# Tuning a nanobody against the UPF0248 protein YN1551_2990

The target is YN1551_2990, a small UPF0248 family protein from the archaeon Saccharolobus islandicus. The site of interest is a set of beta strands bearing hydrophobic side chains and lysines, bordered by polar loops and a helix.

Target sequence: MKIKDAVNMIRWEYREKIDDYVIIIIDRLTENGLKEISFSELDAVDNNYLYLKSEENTVIPLHRVLMIKRKSDNALIWKR

Starting nanobody (VHH): QVQLVESGGGLVQAGGSLRLSCAASGFISRIHFTGWYRQAPGKQRELVAAILGNVFTIYGDSVKGRFTISRGNAKNTVYLQMNSLSVEDTAVYYCAREEIDDDAGLPEGDTDYWGQGTQVTVSS

Computed backbone of the complex, before any changes:
Amino acid sequence: MKIKDAVNMIRWEYREKIDDYVIIIIDRLTENGLKEISFSELDAVDNNYLYLKSEENTVIPLHRVLMIKRKSDNALIWKR
Amino acid sequence: QVQLVESGGGLVQAGGSLRLSCAASGFISRIHFTGWYRQAPGKQRELVAAILGNVFTIYGDSVKGRFTISRGNAKNTVYLQMNSLSVEDTAVYYCAREEIDDDAGLPEGDTDYWGQGTQVTVSS
């Protein structure tokens, strides 16, 4: 399954519990090279980018997405 | 270049416990996905548990609550504690490591390394 489809499926299927889902991305500026983004922070996704809800209009290339995880039980939902 | 050495498999009675270990050597990137997969005869290989970097742990649905993945002090060894084993846990368990390219322009992309596998057999 492509990452765009996985993101959209989660936003639709689990909209009532969206705060339980996170995206782990590559972020070279962090100490560990990784960053967690809550699904509640997402504005949109297209074929190339995640768009975050922020005043800065943050955009994240999809190729930096490594996995999607459920926080409550650490289940792997999607992996690159 | 990365080499993985597994140990700890064997025969155990249902309800019992085993602890698997995986020692990694060679080049280790800052970002890596290290963990355990298993494959029973006639079934597809499935994720058991993994650690992304030194930060995020994940588990497969079938083992949640019974298995615990952890990292050793040197961070080059990963352990899988398996409790409350049942016959359905019988499989070959593989340590696997995926080195993640955290910069566009590195000469190699993501790379998978696999151990030889260790048999776990749970008798009823």
């Amino acid at each position: 399954m492509k990452i765009k489809d996985a993101v959209n499926m989660i936003r639709w299927e689990y909209r009532e519990k969206i705060d339980d889902y996170v995206i782990i991305i590559i972020d070279r500026l962090t100490e560990n090279g990784l960053k967690e983004i809550s699904f509640s922070e997402l504005d949109a996704v297209d074929n190339n980018y995640l768009y975050l809800k922020s005043e800065e209009n943050t955009v994240i290339p999809l190729h930096r997405v490594l996995m999607i995880k459920r926080k409550s039980d650490n289940a792997l939902i999607w992996k690159r | 270049q990365v080499q993985l050495v597994e140990s700890g498999g064997g025969l155990v009675q249902a309800g019992g416990s085993l602890r698997l270990s995986c020692a990694a050597s060679g080049f280790i990137s800052r970002i890596h996905f290290t963990g355990w997969y298993r494959q029973a005869p006639g079934k597809q290989r499935e994720l058991v548990a993994a650690i992304l970097g030194n930060v995020f742990t994940i588990y497969g649905d079938s083992v949640k609550g019974r298995f615990t993945i952890s990292r050793g002090n040197a961070k080059n060894t990963v352990y899988l504690q398996m409790n409350s084993l049942s016959v359905e846990d019988t499989a070959v368990y593989y340590c696997a490591r995926e080195e993640i390219d955290d910069d566009a322009g590195l000469p190699e992309g993501d790379t998978d390394y696999w151990g030889q596998g260790t048999q776990v057999t749970v008798s009823s």

Residues are numbered sequentially along each chain, not by an antibody scheme. All structures and binding outcomes here are computed predictions, with no experiment behind them.

In the starting model, the binder's second complementarity-determining region (CDR2) rests Leu52, Phe56 and Ile58 on a patch that includes target Ile24, Leu34, Leu66, Met67 and Leu76. CDR1 meets the target loop around Asn32, while Glu98 and Asp110 of CDR3 form salt bridges with target Lys79 and Arg80. Each trial is compared with the working design, the best sequence up to that point.

## CDR2 on the hydrophobic strands

Trial 1, Phe56Ile + Ile58Ala, is predicted to stabilize the complex. Binder Ile56 keeps the phenylalanine's contacts with target Ile24 and Leu34 but gives up Glu36 and Met67. Ala58 still touches target Met67 and Leu76, though no longer Lys69. Meanwhile, binder Tyr59 gains a backbone-to-backbone hydrogen bond with target Leu76, and Phe33 reaches target Met67. Smaller side chains may let the backbones approach more closely, although neither mutation can be credited alone. Both enter the working design.

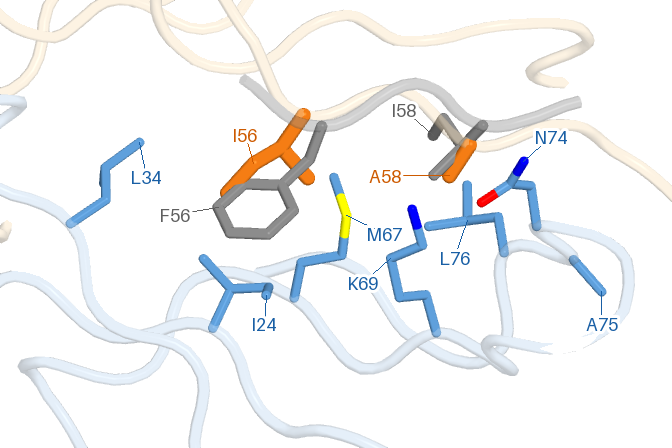
Phe56Ile + Ile58Ala near target Ile24, Leu34, Met67 and Leu76, with old side chains in gray, new ones in orange and target residues in blue. In every panel, a dashed line is a polar contact in that particular model; the text follows the consensus of the predictions, so the two can differ.

Trial 2 makes Ala58Tyr, and computed binding goes down sharply. Alanine fits against target Met67 and Leu76, whereas the tyrosine variant cannot be placed reliably on the target. The ring is plausibly too large for this spot, but there are no trustworthy contacts to check. Ala58 stays.

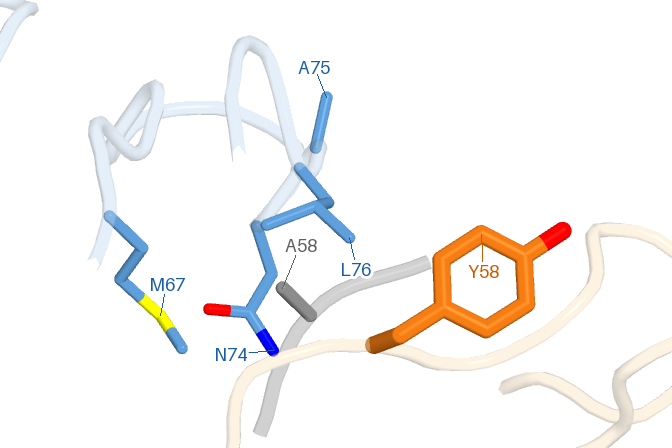
Ala58Tyr with target Met67, Asn74, Ala75 and Leu76.

## Around the target's Arg28 loop

In trial 3, Asp102Glu is predicted to be slightly beneficial. This CDR3 residue only grazes target Ile26 and Arg28, and as glutamate it also brushes target Arg64. A longer acidic side chain may sit more favorably near the arginines, though such faint contacts explain little. Elsewhere, binder Arg30 gains contact with target Asn32, and Ile56 leaves target Leu34. Glu102 is carried forward.

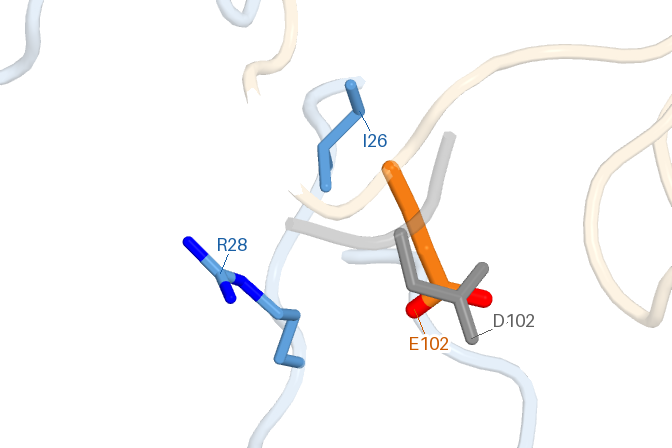
Asp102Glu beside target Ile26 and Arg28.

With Arg30Ser in trial 4, predicted binding is reduced. In CDR1, Arg30 hydrogen-bonds to the backbone of target Arg28, Thr30 and Glu31 and lies against Asn32 and Gly33. Serine makes no lasting contact, and binder Ile31 and Phe33 lose some hydrophobic packing. Arginine's long reach and multiple hydrogen-bond donors suit a loop's exposed carbonyls, which serine is probably too short to reach. The mutation is dropped.

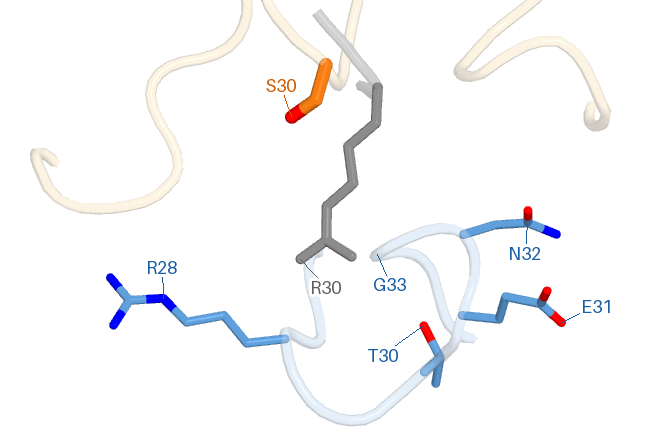
Arg30Ser with target Arg28, Thr30, Glu31, Asn32 and Gly33.

## CDR3 beside target His63

Trial 5, Ala104Gly + Gly105Glu, is predicted to be neutral. Binder position 104 goes from skimming target His63 to forming a backbone hydrogen bond with it. Position 105 loses its backbone hydrogen bond to target Arg80 and only brushes His63. These and other shifts may cancel out, and the pair is not kept.

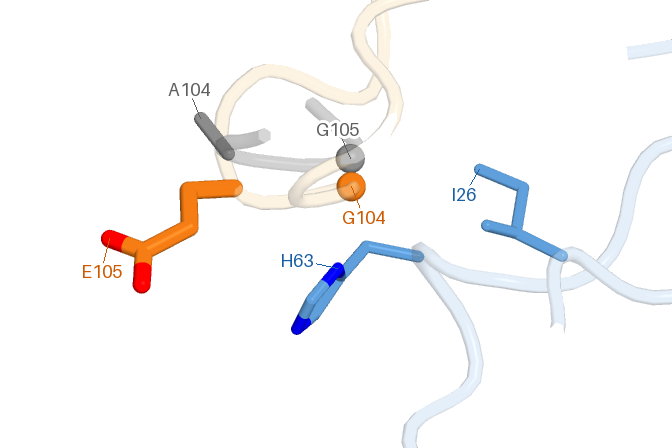
Ala104Gly + Gly105Glu near target Ile26 and His63.

Ile100Tyr + Ala104Asn, in trial 6, leaves predicted binding essentially unchanged. Tyrosine rests on target Leu66 as isoleucine does, so the larger ring finds no new partner. Asn104 gains a backbone hydrogen bond to target His63, while binder Arg30 loses part of its hold on the target loop. Neither mutation is adopted.

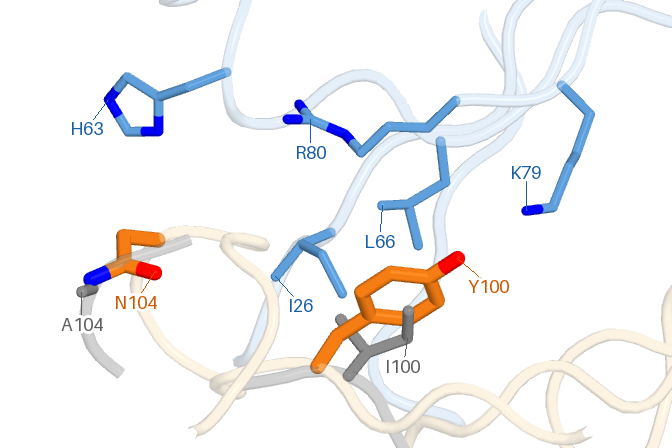
Ile100Tyr + Ala104Asn with target Ile26, His63, Leu66, Lys79 and Arg80.

## The CDR1 side chains

Trial 7 introduces Arg30Asn, which is predicted to be deleterious. Asparagine can donate hydrogen bonds, yet it replaces none of arginine's bonds to the target loop and finds no stable partner. Together with the serine result, this suggests that polarity is insufficient without length or positive charge. Arg30 remains.

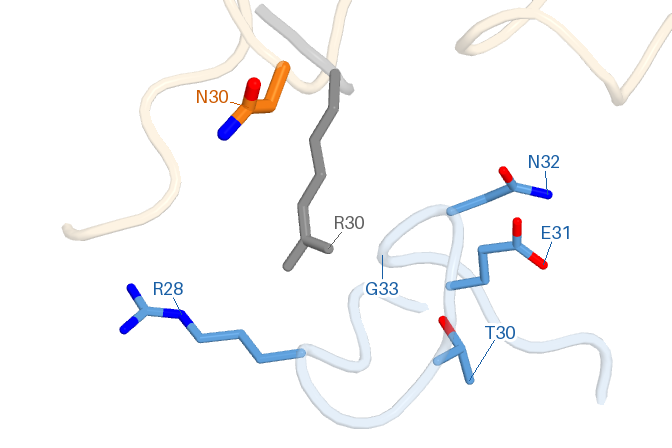
Arg30Asn with target Arg28, Thr30, Glu31, Asn32 and Gly33.

For Phe33Leu, trial 8, computed binding stays about level. Phenylalanine touches target Leu66, Met67 and Lys79, while the smaller leucine keeps only Lys79. New packing of binder Ile56 on target Leu34 and binder Leu106 on target Arg80 may compensate. The ring appears dispensable, but the working design retains it.

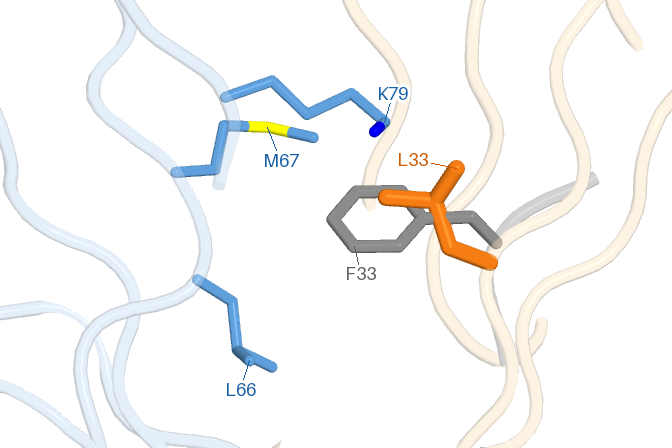
Phe33Leu beside target Leu66, Met67 and Lys79.

## Target Lys79 and the adjoining strand surface

Trial 9 is Glu98Gln, and predicted binding is improved. The binder's salt bridge to target Lys79 becomes a hydrogen bond, with no other contact changing. A salt bridge is not automatically the better interaction, because stripping water from a charged group is costly. The neutral amide may engage the lysine at a lower price. Gln98 joins the working design.

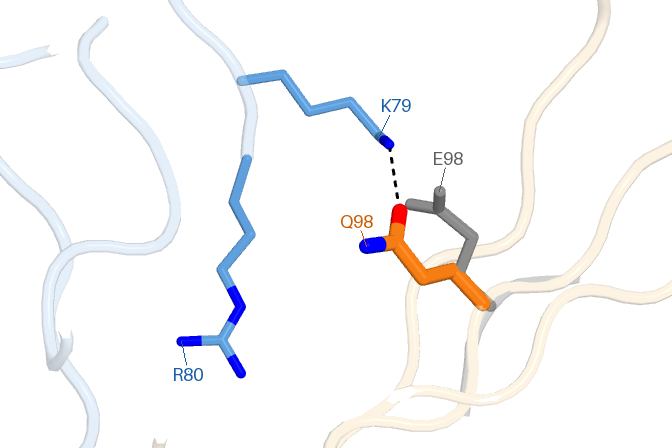
Glu98Gln with target Lys79 and Arg80.

In trial 10, Ala58Leu + Glu102Gln + Leu106Asp is predicted to destabilize the complex. Leu58 touches target Met67 and Leu76 as alanine does, but neighboring binder Thr57 loses its backbone hydrogen bond to target Lys69. Gln102 gains a backbone hydrogen bond to target Arg28. Asp106 gives up leucine's packing on target His63 and its backbone hydrogen bond to Arg80. Crowding at 58 would fit the earlier trials, but the losses at 106 could matter as much. None of the mutations is kept.

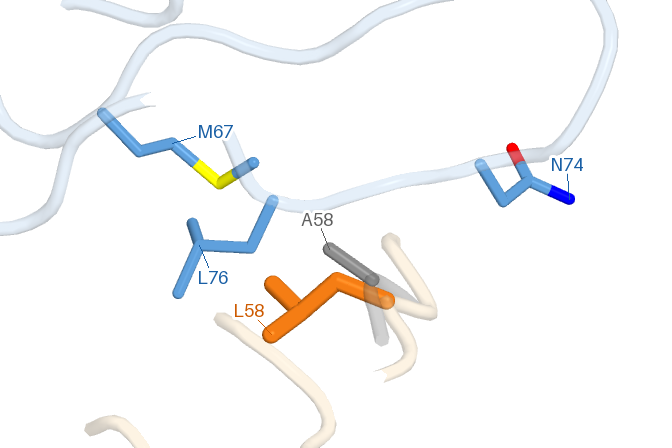
Ala58Leu with target Met67, Asn74 and Leu76.

## The His63 edge and the CDR2 turn

Computed binding goes down with Ala104Gln in trial 11. Both side chains merely skim target His63, so the local contacts do not explain the result. The effect may be indirect, since binder Phe33 loses target Leu66 and Met67, and Arg30 loses target Asn32. Ala104 stays.

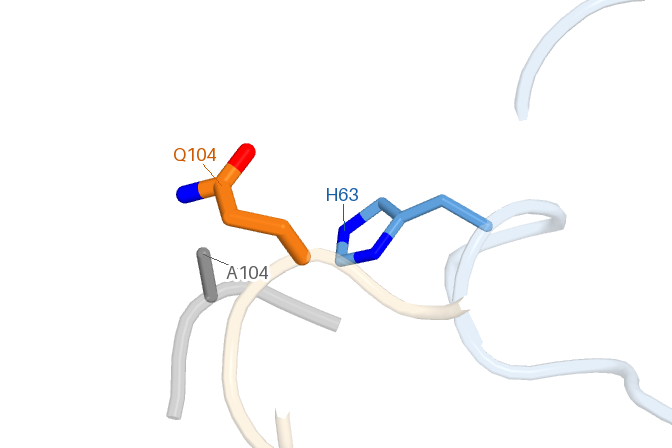
Ala104Gln beside target His63.

Trial 12 tests Gly105Glu alone, and it is predicted to be neutral. Glutamate lies against target His63, but glycine's backbone hydrogen bond to target Arg80 disappears, as does binder Pro107's contact with that arginine. The trade seems even, and the working design does not change.

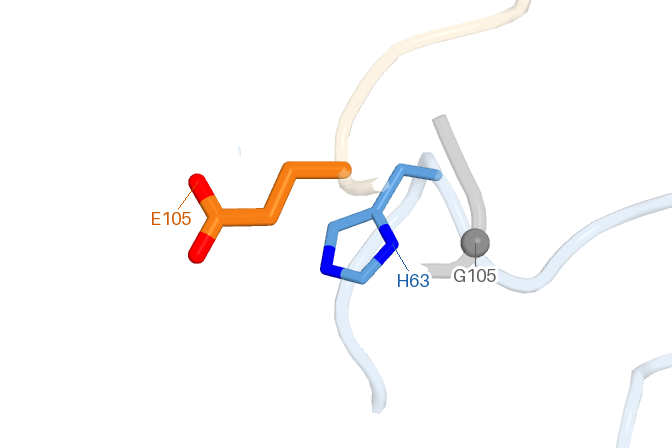
Gly105Glu near target His63, with the old binder superimposed on the new pose.

Trial 13 combines Gly53Asn + Asn54Gly + Gly105Glu, and computed binding goes up slightly. In CDR2, Asn53 settles against target Leu34, which glycine hardly reaches, while position 54 has no stable target contact before or after. Glu105 again trades target Arg80 for His63, and binder Ile31 gains target Leu66. Because Gly105Glu alone is neutral, the CDR2 pair probably contributes, perhaps with the flexible Gly54 easing the turn. All three are carried forward.

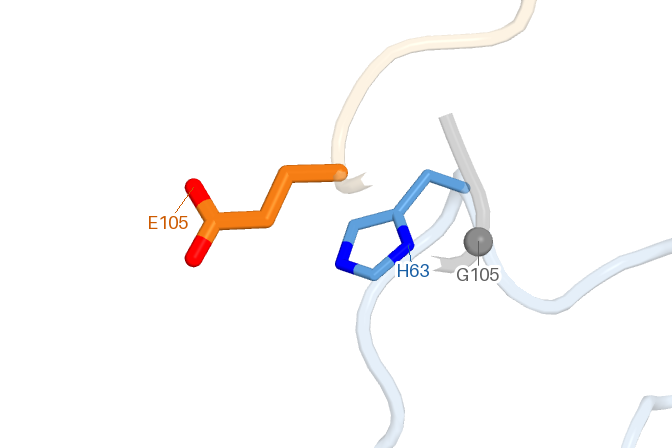
Gly105Glu in trial 13 near target His63, with the old binder superimposed on the new pose.

With Glu105Asn in trial 14, predicted binding is effectively unchanged. Asparagine rests on target His63 just as glutamate does, suggesting that this contact needs no negative charge. Glu105 is retained.

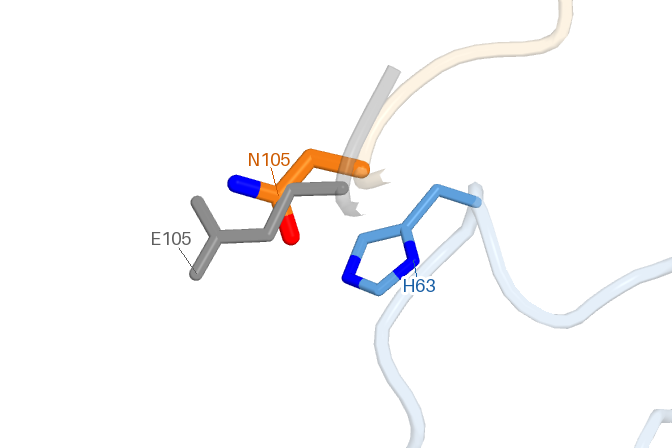
Glu105Asn beside target His63.

## The whole interface

The best design is that of trial 13, carrying Gly53Asn + Asn54Gly + Phe56Ile + Ile58Ala + Glu98Gln + Asp102Glu + Gly105Glu. Its predicted binding is greatly improved over the start, and its interface is modelled with confidence.

Final sequence: QVQLVESGGGLVQAGGSLRLSCAASGFISRIHFTGWYRQAPGKQRELVAAILNGVITAYGDSVKGRFTISRGNAKNTVYLQMNSLSVEDTAVYYCARQEIDEDAELPEGDTDYWGQGTQVTVSS

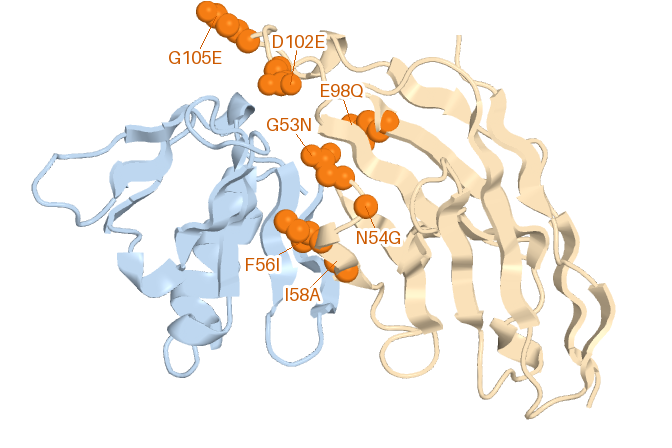
The final complex, with the target in pale blue, the binder in pale orange and side chains that differ from the start as orange spheres.

The predictions favor a hydrophobic center in which binder Ile31, Phe33, Leu52, Ile56, Ala58 and Ile100 cover target Ile24, Ile26, Leu34, Leu66, Met67 and Leu76. The compact pairing of Ile56 and Ala58 is preferred, apparently leaving room for backbone hydrogen bonds from binder Thr57 and Tyr59. Leucine is tolerated at binder position 33.

Around that center, they favor a long, positive arginine at binder position 30, although its loop contacts are not among the final model's steady ones. They also favor a neutral amide at 98 facing target Lys79 and, slightly, glutamate over aspartate at 102. Binder Lys64, Asp103 and Asp110 form modelled salt bridges with target Asp73, Arg28 and Arg80, respectively, though no trial tests them. Binder position 105 is permissive.

The binder changes to avoid, by these predictions, are short polar residues at 30, glutamine at 104 and bulk at 58, above all tyrosine.